# Mutating an antibody Fv against a Bradyrhizobium CdiI immunity protein domain-containing protein

Target sequence: MATPYGKIDFETEALKIYETDERERLFAGAYERFPGYQGAQMIDALDYIMDGFEQSFASKYTEGDWLAISEQLADHVHNGLT

Starting Fv, numbered sequentially along each chain: VH: QVQLVQSGAEVKKPGSSVKVSCKASGGTFYKLAISWVRQAPGQGLEWMGWISIRFRLTNYAQKFQGRVIITADESSNTAYMELNSLKSEDTAVYYCAKLLKVADDSGDNISYTALDIWGQGTMVTVSS VL: DIVLTQTPLSLPVSLGDQASISCRSSQSLVNVYGDDLLHWYLQKPGQSPKLLIYKASNRASGVPDRFSGSGSGTDFTLKISRVEAEDLGVYFCSQDDNNLRATFGAGTKLELK

Predicted structure:
């Protein structure tokens, strides 16, 4: 979502992306591939989910905007897995 | 492609702290995981900890727990290792190194292992 | 608490020799994915370590095919089919457990006779 001056509110945009149907699909996929989520497996599961969101959404933004969005999105993903 | 360039040598007194920087280029910084490894003169390699930059998650060797802080600054593409309460035994070359991401044989699962790109090292000398 | 024991600690060679270095682990290094998490590094004098072999047998990018790794579980070997001058230095084996917590062997110095 852009501001009145054409800038994206990155916190709001990250939440929009997180609340799509992709969340359920990606979390289910991570659970299937990395059961247990311990140690390095937790980082692998988190990366799997973030890479999936990136694959589905990053092309809709500039590289700089995606970087800012993904920073906020990573917090949602981490909180959701733990 | 990824390159890691570390800050210059430091001479410190016992009881002080040092903060070594590790600037990354040639890749996507927030997707990196960085380990810190040290080597005392004439000695082997000793792992200190790692950071997953994307998630700001750290893991420290028990020996350094409470004395080491590993951080990253995405705006400058730089990771940092701070070691507090220095002793003469902390005299060493300190390396940052990137964890390698590899796919399994199927290509479906990607995980971290090993240290494929190393910084040039930072000599820290602790003496009175 | 995983201990890696390298043998020999010093390996004198002539250029062109075959060299073989052993690394033995106190515990199995197979992770939850079925991979042997044993890696080999070369450190030349005054330089940073360089990754040679990861996951027991995979050569890192740019590593010549005269380097090969083998072994599984607890016993691992690095072989150099024809030692060149650029191969001299200290070889370390390393493991990373399911938490990416690395430990290193003590090193094997490959040096000229």
């Amino acid at each position: 979502m852009a501001t009145p001056y054409g800038k994206i509110d990155f916190e709001t945009e990250a939440l929009k992306i997180y609340e799509t149907d992709e969340r359920e699909r990606l979390f289910a996929g991570a659970y299937e591939r990395f059961p247990g989520y311990q140690g390095a497996q937790m980082i692998d599961a988190l990366d799997y989910i973030m890479d999936g969101f990136e694959q589905s959404f990053a092309s809709k933004y500039t590289e700089g905007d995606w970087l800012a969005i993904s920073e906020q999105l990573a917090d949602h993903v981490h909180n959701g897995l733990t | 492609q990824v390159q890691l360039v570390q800050s210059g040598a430091e001479v410190k007194k016992p009881g002080s702290s040092v903060k070594v920087s590790c600037k990354a280029s040639g890749g996507t910084f927030y997707k990196l995981a960085i380990s810190w490894v040290r080597q005392a003169p004439g000695q082997g390699l000793e792992w200190m900890g790692w950071i997953s930059i994307r998630f700001r998650l750290t893991n420290y060797a028990q020996k350094f727990q409470g004395r080491v802080i590993i951080t990253a600054d995405e705006s400058s593409n730089t990771a940092y290792m701070e070691l507090n309460s220095l002793k003469s035994e902390d005299t060493a070359v300190y390396y940052c190194a990137k964890l390698l991401k590899v796919a399994d044989d199927s290509g479906d699962n990607i995980s971290y292992t090993a240290l494929d790109i190393w910084g040039q090292g930072t000599m820290v000398t602790v003496s009175s | 608490d995983i201990v890696l024991t390298q043998t020999p600690l010093s390996l004198p060679v002539s250029l062109g020799d075959q060299a073989s270095i052993s690394c033995r682990s106190s515990q199995s290094l197979v992770n939850v994915y079925g991979d042997d998490l044993l890696h080999w590094y070369l450190q030349k004098p005054g330089q940073s370590p360089k990754l040679l072999i990861y996951k027991a047998s995979n050569r890192a990018s740019g590593v010549p095919d005269r380097f090969s790794g083998s072994g599984s579980g607890t016993d691992f070997t690095l072989k150099i089919s024809r030692v060149e001058a650029e191969d001299l230095g200290v070889y370390f084996c390393s493991q990373d457990d399911n938490n990416l917590r690395a430990t290193f062997g003590a090193g094997t110095k490959l040096e000229l006779k």

All structures and binding effects here are computed predictions, not measurements.

## Heavy-chain Asn109Glu; light-chain Tyr33His and Asn99Leu

Problem: Is this candidate predicted to bind more strongly or more weakly than the starting Fv, our initial reference?

Solution: More weakly, so the reference stays. Light-chain Tyr33 lies against target Phe34 and Gln41 and hydrogen-bonds to target Asp44, whereas the smaller histidine only grazes the target. Light-chain Leu99 settles against target Ala40, and heavy-chain Glu109 finds no lasting partner. Losing the tyrosine may be the main cost, but it is not tested alone.

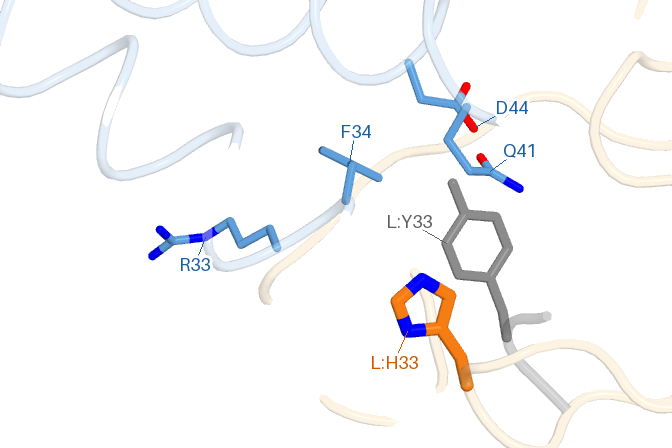
Light-chain Tyr33His near target Arg33, Phe34, Gln41 and Asp44, with the old side chain gray, the new one orange and target residues blue. These views use one predicted model apiece and draw its polar contacts as dashes; some don't hold up in repeat predictions, and the text doesn't count them.

## Heavy-chain Ile110Tyr; light-chain Leu29Ser

Problem: Would you estimate that this pair strengthens, weakens or preserves binding?

Solution: It strengthens predicted binding, and the candidate becomes the reference. The contacts do not explain why. Heavy-chain Tyr110 only brushes target Phe34 and Asp44, as isoleucine does, and light-chain position 29 has no stable contact either way. Light-chain Tyr33 even loses its hydrogen bond to target Asp44.

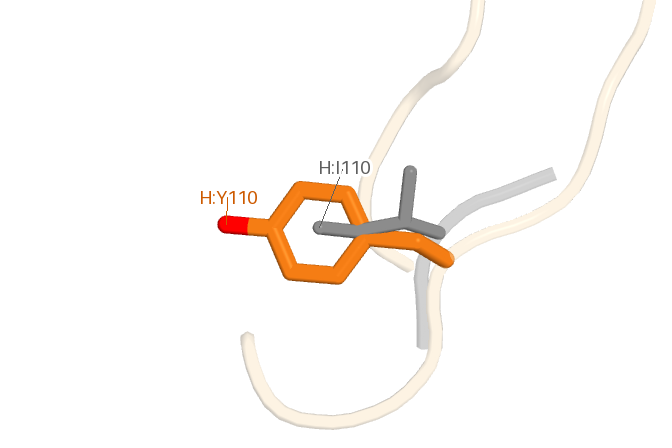
Heavy-chain Ile110Tyr, with no target residue near enough to draw.

## Heavy-chain Leu57Tyr and Tyr110Ile; light-chain Tyr33Phe

Problem: Do these mutations damage the interface?

Solution: Yes, binding is predicted to suffer, and the reference stays. Heavy-chain position 57 trades target His78 for Met42. Lacking a hydroxyl, light-chain Phe33 loses the hydrogen bond to the backbone of target Arg33. Either change, or the reversal at heavy-chain 110, could contribute.

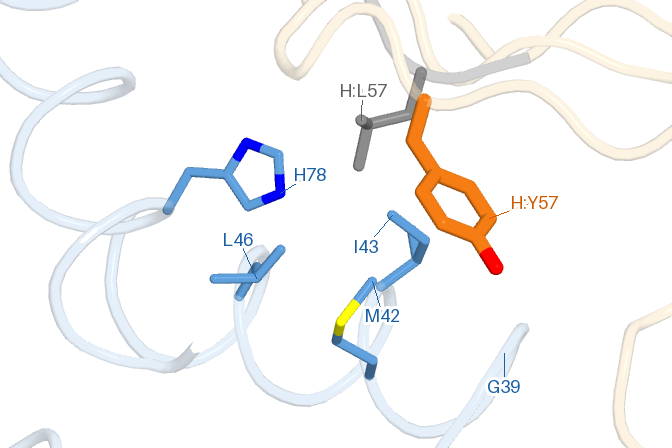
Heavy-chain Leu57Tyr beside target Met42, Ile43 and His78.

## Heavy-chain Asp108Ile and Tyr110Leu

Problem: In which direction do Asp108Ile and Tyr110Leu shift affinity?

Solution: Neither; predicted affinity is about unchanged, and the reference stays. Heavy-chain Ile108 just reaches target Arg33, where aspartate makes no lasting contact. Heavy-chain Leu110 skims target Phe34 and Asp44 much as tyrosine does.

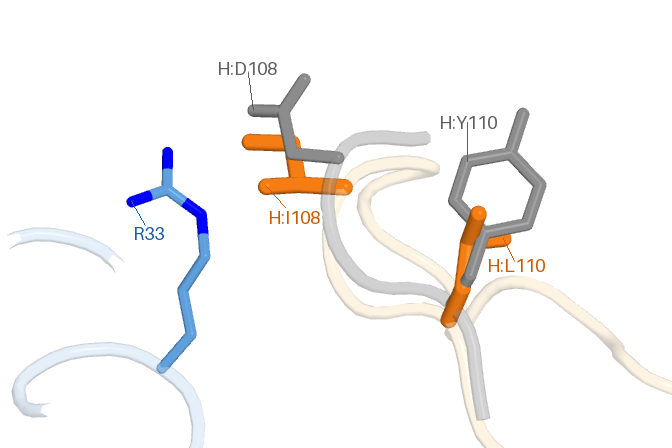
Heavy-chain Tyr110Leu and Asp108Ile with target Arg33.

## Heavy-chain Tyr30Arg and Tyr110Glu

Problem: How do Tyr30Arg and Tyr110Glu change engagement with the target?

Solution: They leave modelled engagement about the same, so neither is kept. Heavy-chain Arg30 replaces a hydrogen bond to target Glu54 with a salt bridge and still rests on target Leu67. Heavy-chain Glu110 brings a like charge near target Asp51. The attraction and repulsion may cancel, or both may matter little.

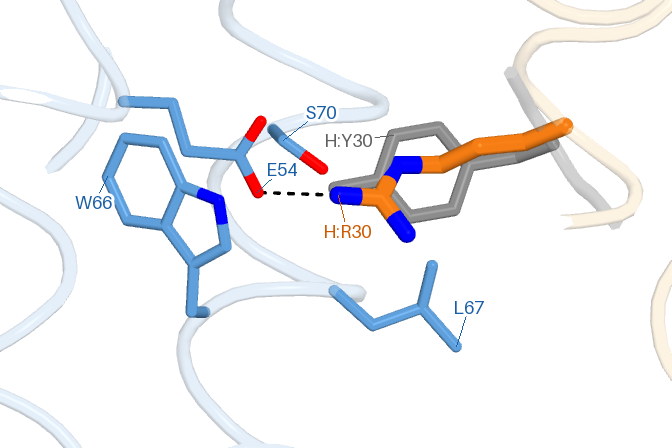
Heavy-chain Tyr30Arg near target Glu54 and Leu67.

## Light-chain Asn99Asp

Problem: Does Asn99Asp improve binding over the reference?

Solution: No, predicted binding is on a par, and the reference stays. Asparagine sits against target Gly39 and hydrogen-bonds to its backbone, while aspartate only skirts that loop. These contacts therefore seem to contribute little.

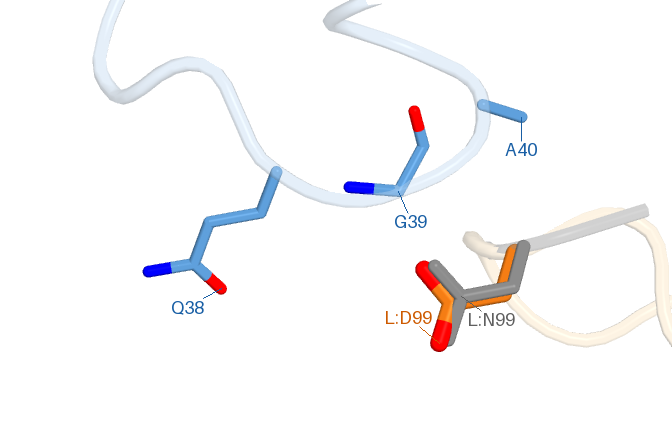
Light-chain Asn99Asp beside target Gln38, Gly39 and Ala40.

## Heavy-chain Tyr30Val and Phe55Pro

Problem: Which better describes this candidate, a stronger binder than the reference or a weaker one?

Solution: A far weaker one by prediction, so it is dropped. In the reference, heavy-chain Tyr30 engages target Glu54 and Leu67, and heavy-chain Phe55 nestles among target Leu46, Asp47, Met50 and Ala74. The candidate cannot be placed reliably, so its contacts are unknown. Removing both rings plausibly costs packing, and proline may also distort the loop.

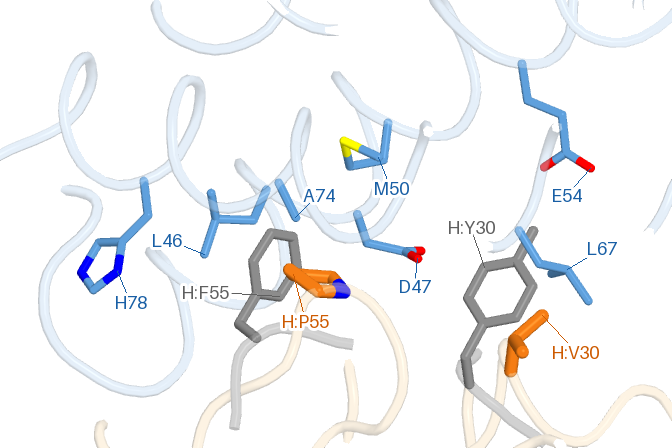
Heavy-chain Phe55Pro and Tyr30Val with target Leu46, Met50, Glu54, Leu67 and Ala74.

## Heavy-chain Ala103Lys and Asn109Asp; light-chain Val32Ile

Problem: What is your best estimate: is binding strengthened, weakened or preserved?

Solution: Preserved, by this prediction, and the reference stays. Light-chain Ile32 fits more closely against target Gln41, but heavy-chain Asp109 gives up asparagine's hydrogen bond and packing with target Arg33. Heavy-chain Lys103 finds no partner. Elsewhere, heavy-chain Lys101 loses its salt bridge to target Asp51, with no evident net cost.

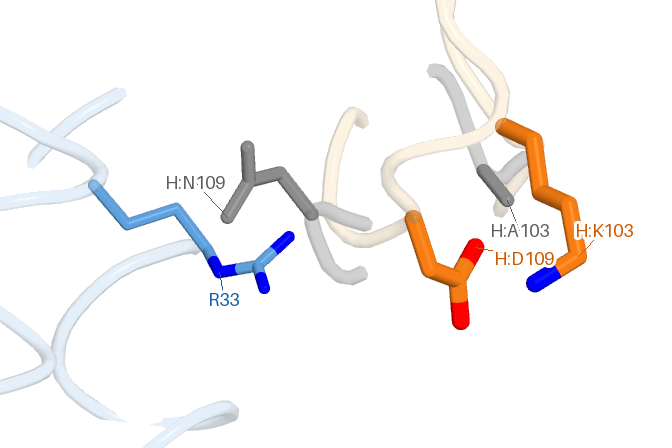
Heavy-chain Asn109Asp and Ala103Lys with target Arg33.

## Heavy-chain Asp108Ile

Problem: Does Asp108Ile on its own harm the interface?

Solution: No, it is predicted to benefit binding and joins the reference. Unlike aspartate, isoleucine lies against target Arg33 and Tyr48, whose aliphatic stem and aromatic ring plausibly suit a nonpolar partner. Nearby, heavy-chain Tyr110 closes on target Phe34, and the heavy-chain Ser111 backbone hydrogen-bonds to target Asp44. The earlier neutral pairing suggests that heavy-chain Tyr110Leu cancels this benefit.

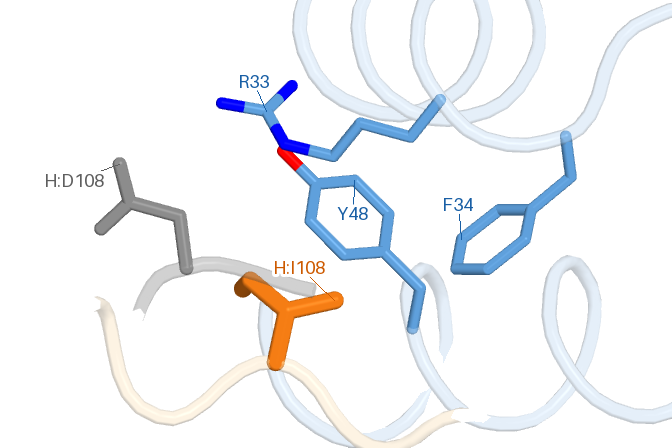
Heavy-chain Asp108Ile among target Arg33, Phe34 and Tyr48.

## Heavy-chain Tyr110Pro

Problem: Which way does Tyr110Pro move affinity?

Solution: Downward; predicted affinity drops, so tyrosine stays. Proline makes only glancing contact with target Phe34. Heavy-chain Ile108 also leaves target Arg33 and Tyr48, and heavy-chain Ser111 loses its bond to target Asp44. Proline's constrained backbone probably reshapes this stretch of CDR-H3.

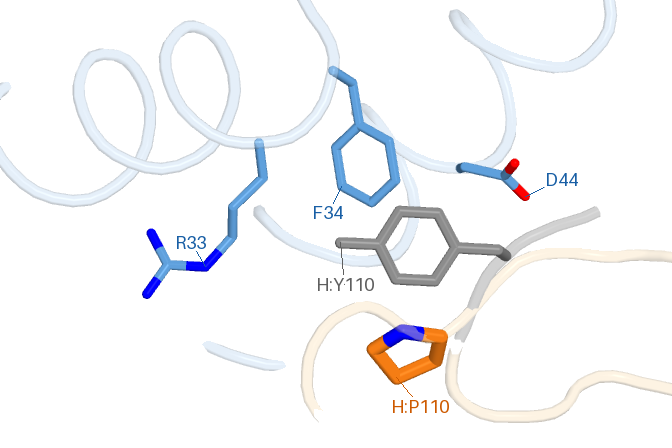
Heavy-chain Tyr110Pro near target Arg33, Phe34 and Asp44.

## Heavy-chain Leu57Phe and Ile108Gly; light-chain Tyr33Phe

Problem: How would these mutations alter engagement with the target?

Solution: They greatly weaken predicted engagement and are discarded. Heavy-chain Gly108 has no side chain to offer target Arg33 and Tyr48. Heavy-chain Phe57 meets target Met42 and Ile43 instead of His78, and light-chain Phe33 loses the hydrogen bond to the target Arg33 backbone. Their shares of the loss cannot be separated.

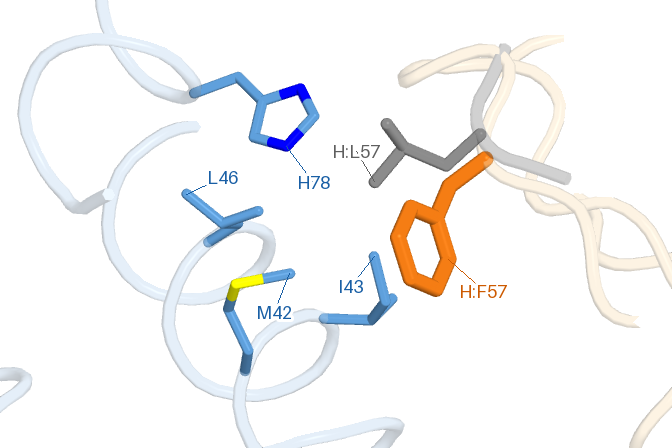
Heavy-chain Leu57Phe beside target Met42, Ile43 and His78.

## Heavy-chain Ala33Ile and Thr113Ala; light-chain Asn99Asp

Problem: Compared with the reference, has binding improved?

Solution: Yes, predicted binding improves, and all three mutations carry forward. The contacts offer little explanation. Heavy-chain Ile33 edges up to target Ile43, heavy-chain Ala113 loses a faint contact with target Ala40, and light-chain Asp99 remains peripheral. Light-chain Tyr33 gains packing against target Pro35. A subtle change in fit is possible, but no single mutation can be credited.

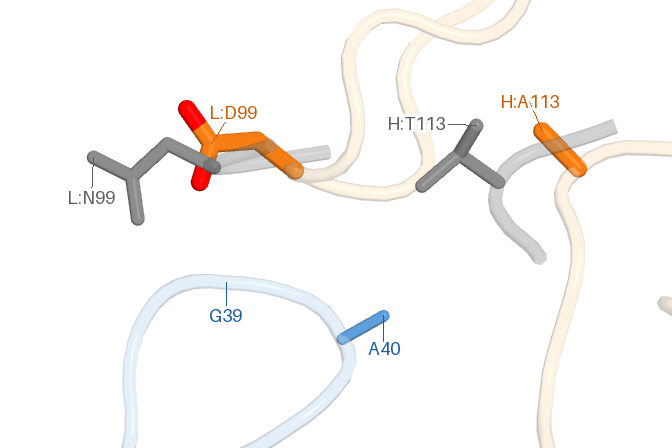
Light-chain Asn99Asp and heavy-chain Thr113Ala near target Gly39 and Ala40.

## Heavy-chain Phe55Val, Leu57Trp and Asn109His

Problem: Should this candidate be a stronger or a weaker binder than the reference?

Solution: It is predicted to be much weaker, and the reference stays. Heavy-chain Val55 keeps target Leu46 but loses Asp47, Met50 and Ala74. Heavy-chain Trp57 exchanges target His78 for Met42 and Ile43. Heavy-chain His109 gains packing against target Arg33 and a hydrogen bond to its backbone, apparently too little to compensate.

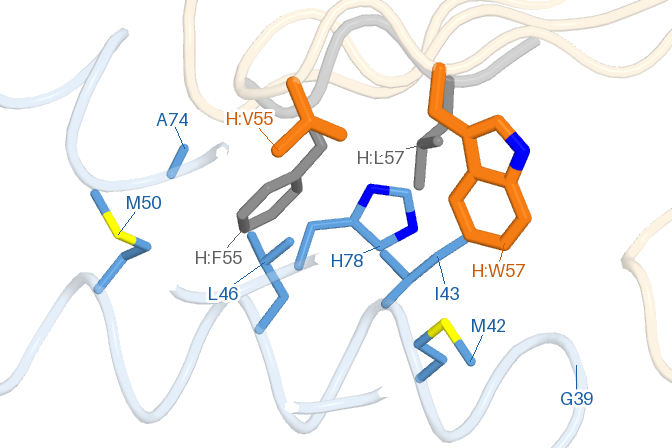
Heavy-chain Phe55Val and Leu57Trp with target Met42, Ile43, Leu46, Met50, Ala74 and His78.

## Heavy-chain Lys31Tyr, Phe55Val and Leu57His

Problem: Do you expect these mutations to strengthen, weaken or preserve binding?

Solution: They weaken it, by this prediction, and none is kept. Heavy-chain Tyr31 leans on target Asp47 but forfeits lysine's salt bridges to target Asp51 and Glu54. Heavy-chain Val55 again reaches only target Leu46. These losses seem to outweigh a new hydrogen bond from heavy-chain His57 to target His78.

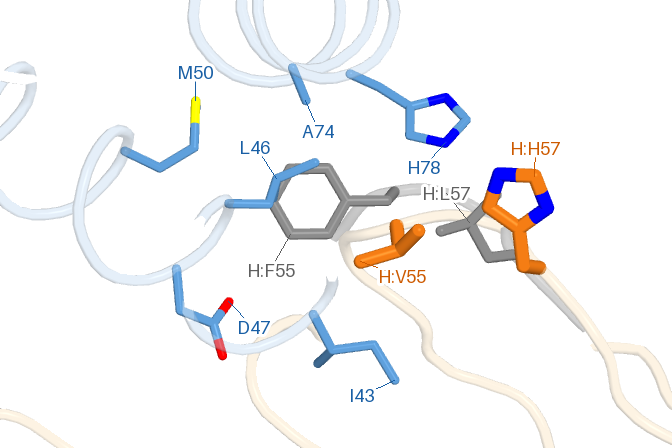
Heavy-chain Phe55Val and Leu57His with target Leu46, Asp47, Met50, Ala74 and His78.

## Heavy-chain Tyr30Lys; light-chain Leu100Trp

Problem: Does this pair damage the interface?

Solution: No, binding is predicted to hold level, and the reference stays. Heavy-chain Lys30 forms a salt bridge with target Glu54 but loses target Leu67, while heavy-chain Lys31 gives up its own bridge to that glutamate. The larger light-chain Trp100 keeps target Ala40 and adds Ile43. Gains and losses may balance.

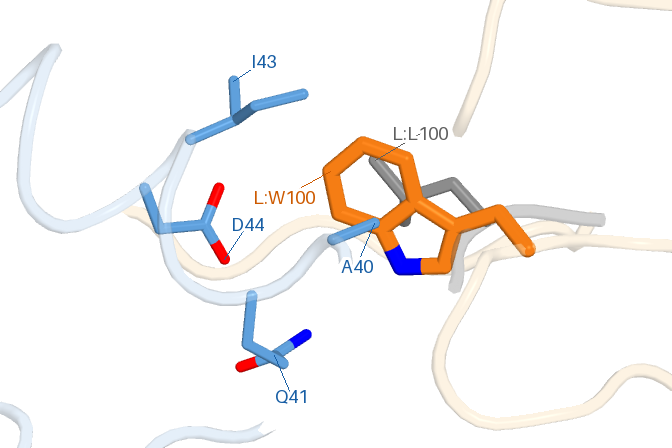
Light-chain Leu100Trp near target Ala40, Gln41, Ile43 and Asp44.

## What the predictions favor

The best design carries heavy-chain Ala33Ile, Asp108Ile, Ile110Tyr and Thr113Ala with light-chain Leu29Ser and Asn99Asp. Its predicted binding is far better than that of the starting Fv.

Final sequence: VH: QVQLVQSGAEVKKPGSSVKVSCKASGGTFYKLIISWVRQAPGQGLEWMGWISIRFRLTNYAQKFQGRVIITADESSNTAYMELNSLKSEDTAVYYCAKLLKVADDSGINYSYAALDIWGQGTMVTVSS VL: DIVLTQTPLSLPVSLGDQASISCRSSQSSVNVYGDDLLHWYLQKPGQSPKLLIYKASNRASGVPDRFSGSGSGTDFTLKISRVEAEDLGVYFCSQDDNDLRATFGAGTKLELK

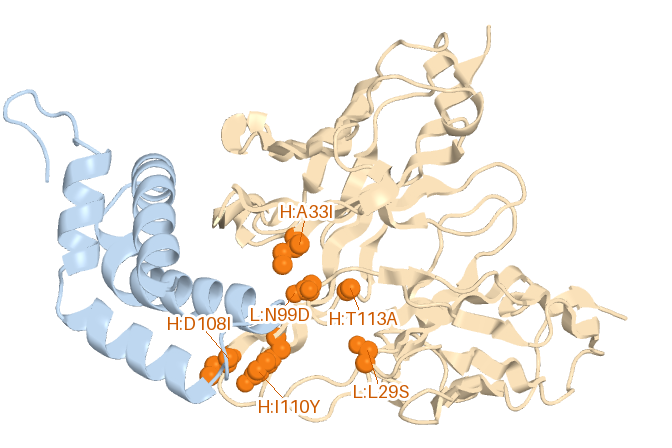
The final complex, with the target pale blue, the binder pale orange and side chains that differ from the start as orange spheres.

The predictions favor positive charge facing the target's acidic helix, where heavy-chain Lys31, Arg54 and Lys101 together cover target Asp47, Asp51 and Glu54. Alongside, they favor an aromatic ring at heavy-chain 55 against target Leu46, Met50 and Ala74, and leucine at heavy-chain 57 against target His78. Heavy-chain 30 appears more permissive, with tyrosine, arginine and lysine all reaching target Glu54.

Around target Arg33, Phe34 and Tyr48, the clearest preference is for nonpolar isoleucine over aspartate at heavy-chain 108, supported by tyrosine at 110. Light-chain Tyr33 offers a hydroxyl to the target Arg33 backbone, while light-chain Asn98 and Leu100 hold target Ala40.

The predictions argue against proline at heavy-chain 110. They also disfavor shrinking heavy-chain Phe55, placing large aromatics at heavy-chain 57 and replacing light-chain Tyr33, although those warnings come only from candidates with several mutations.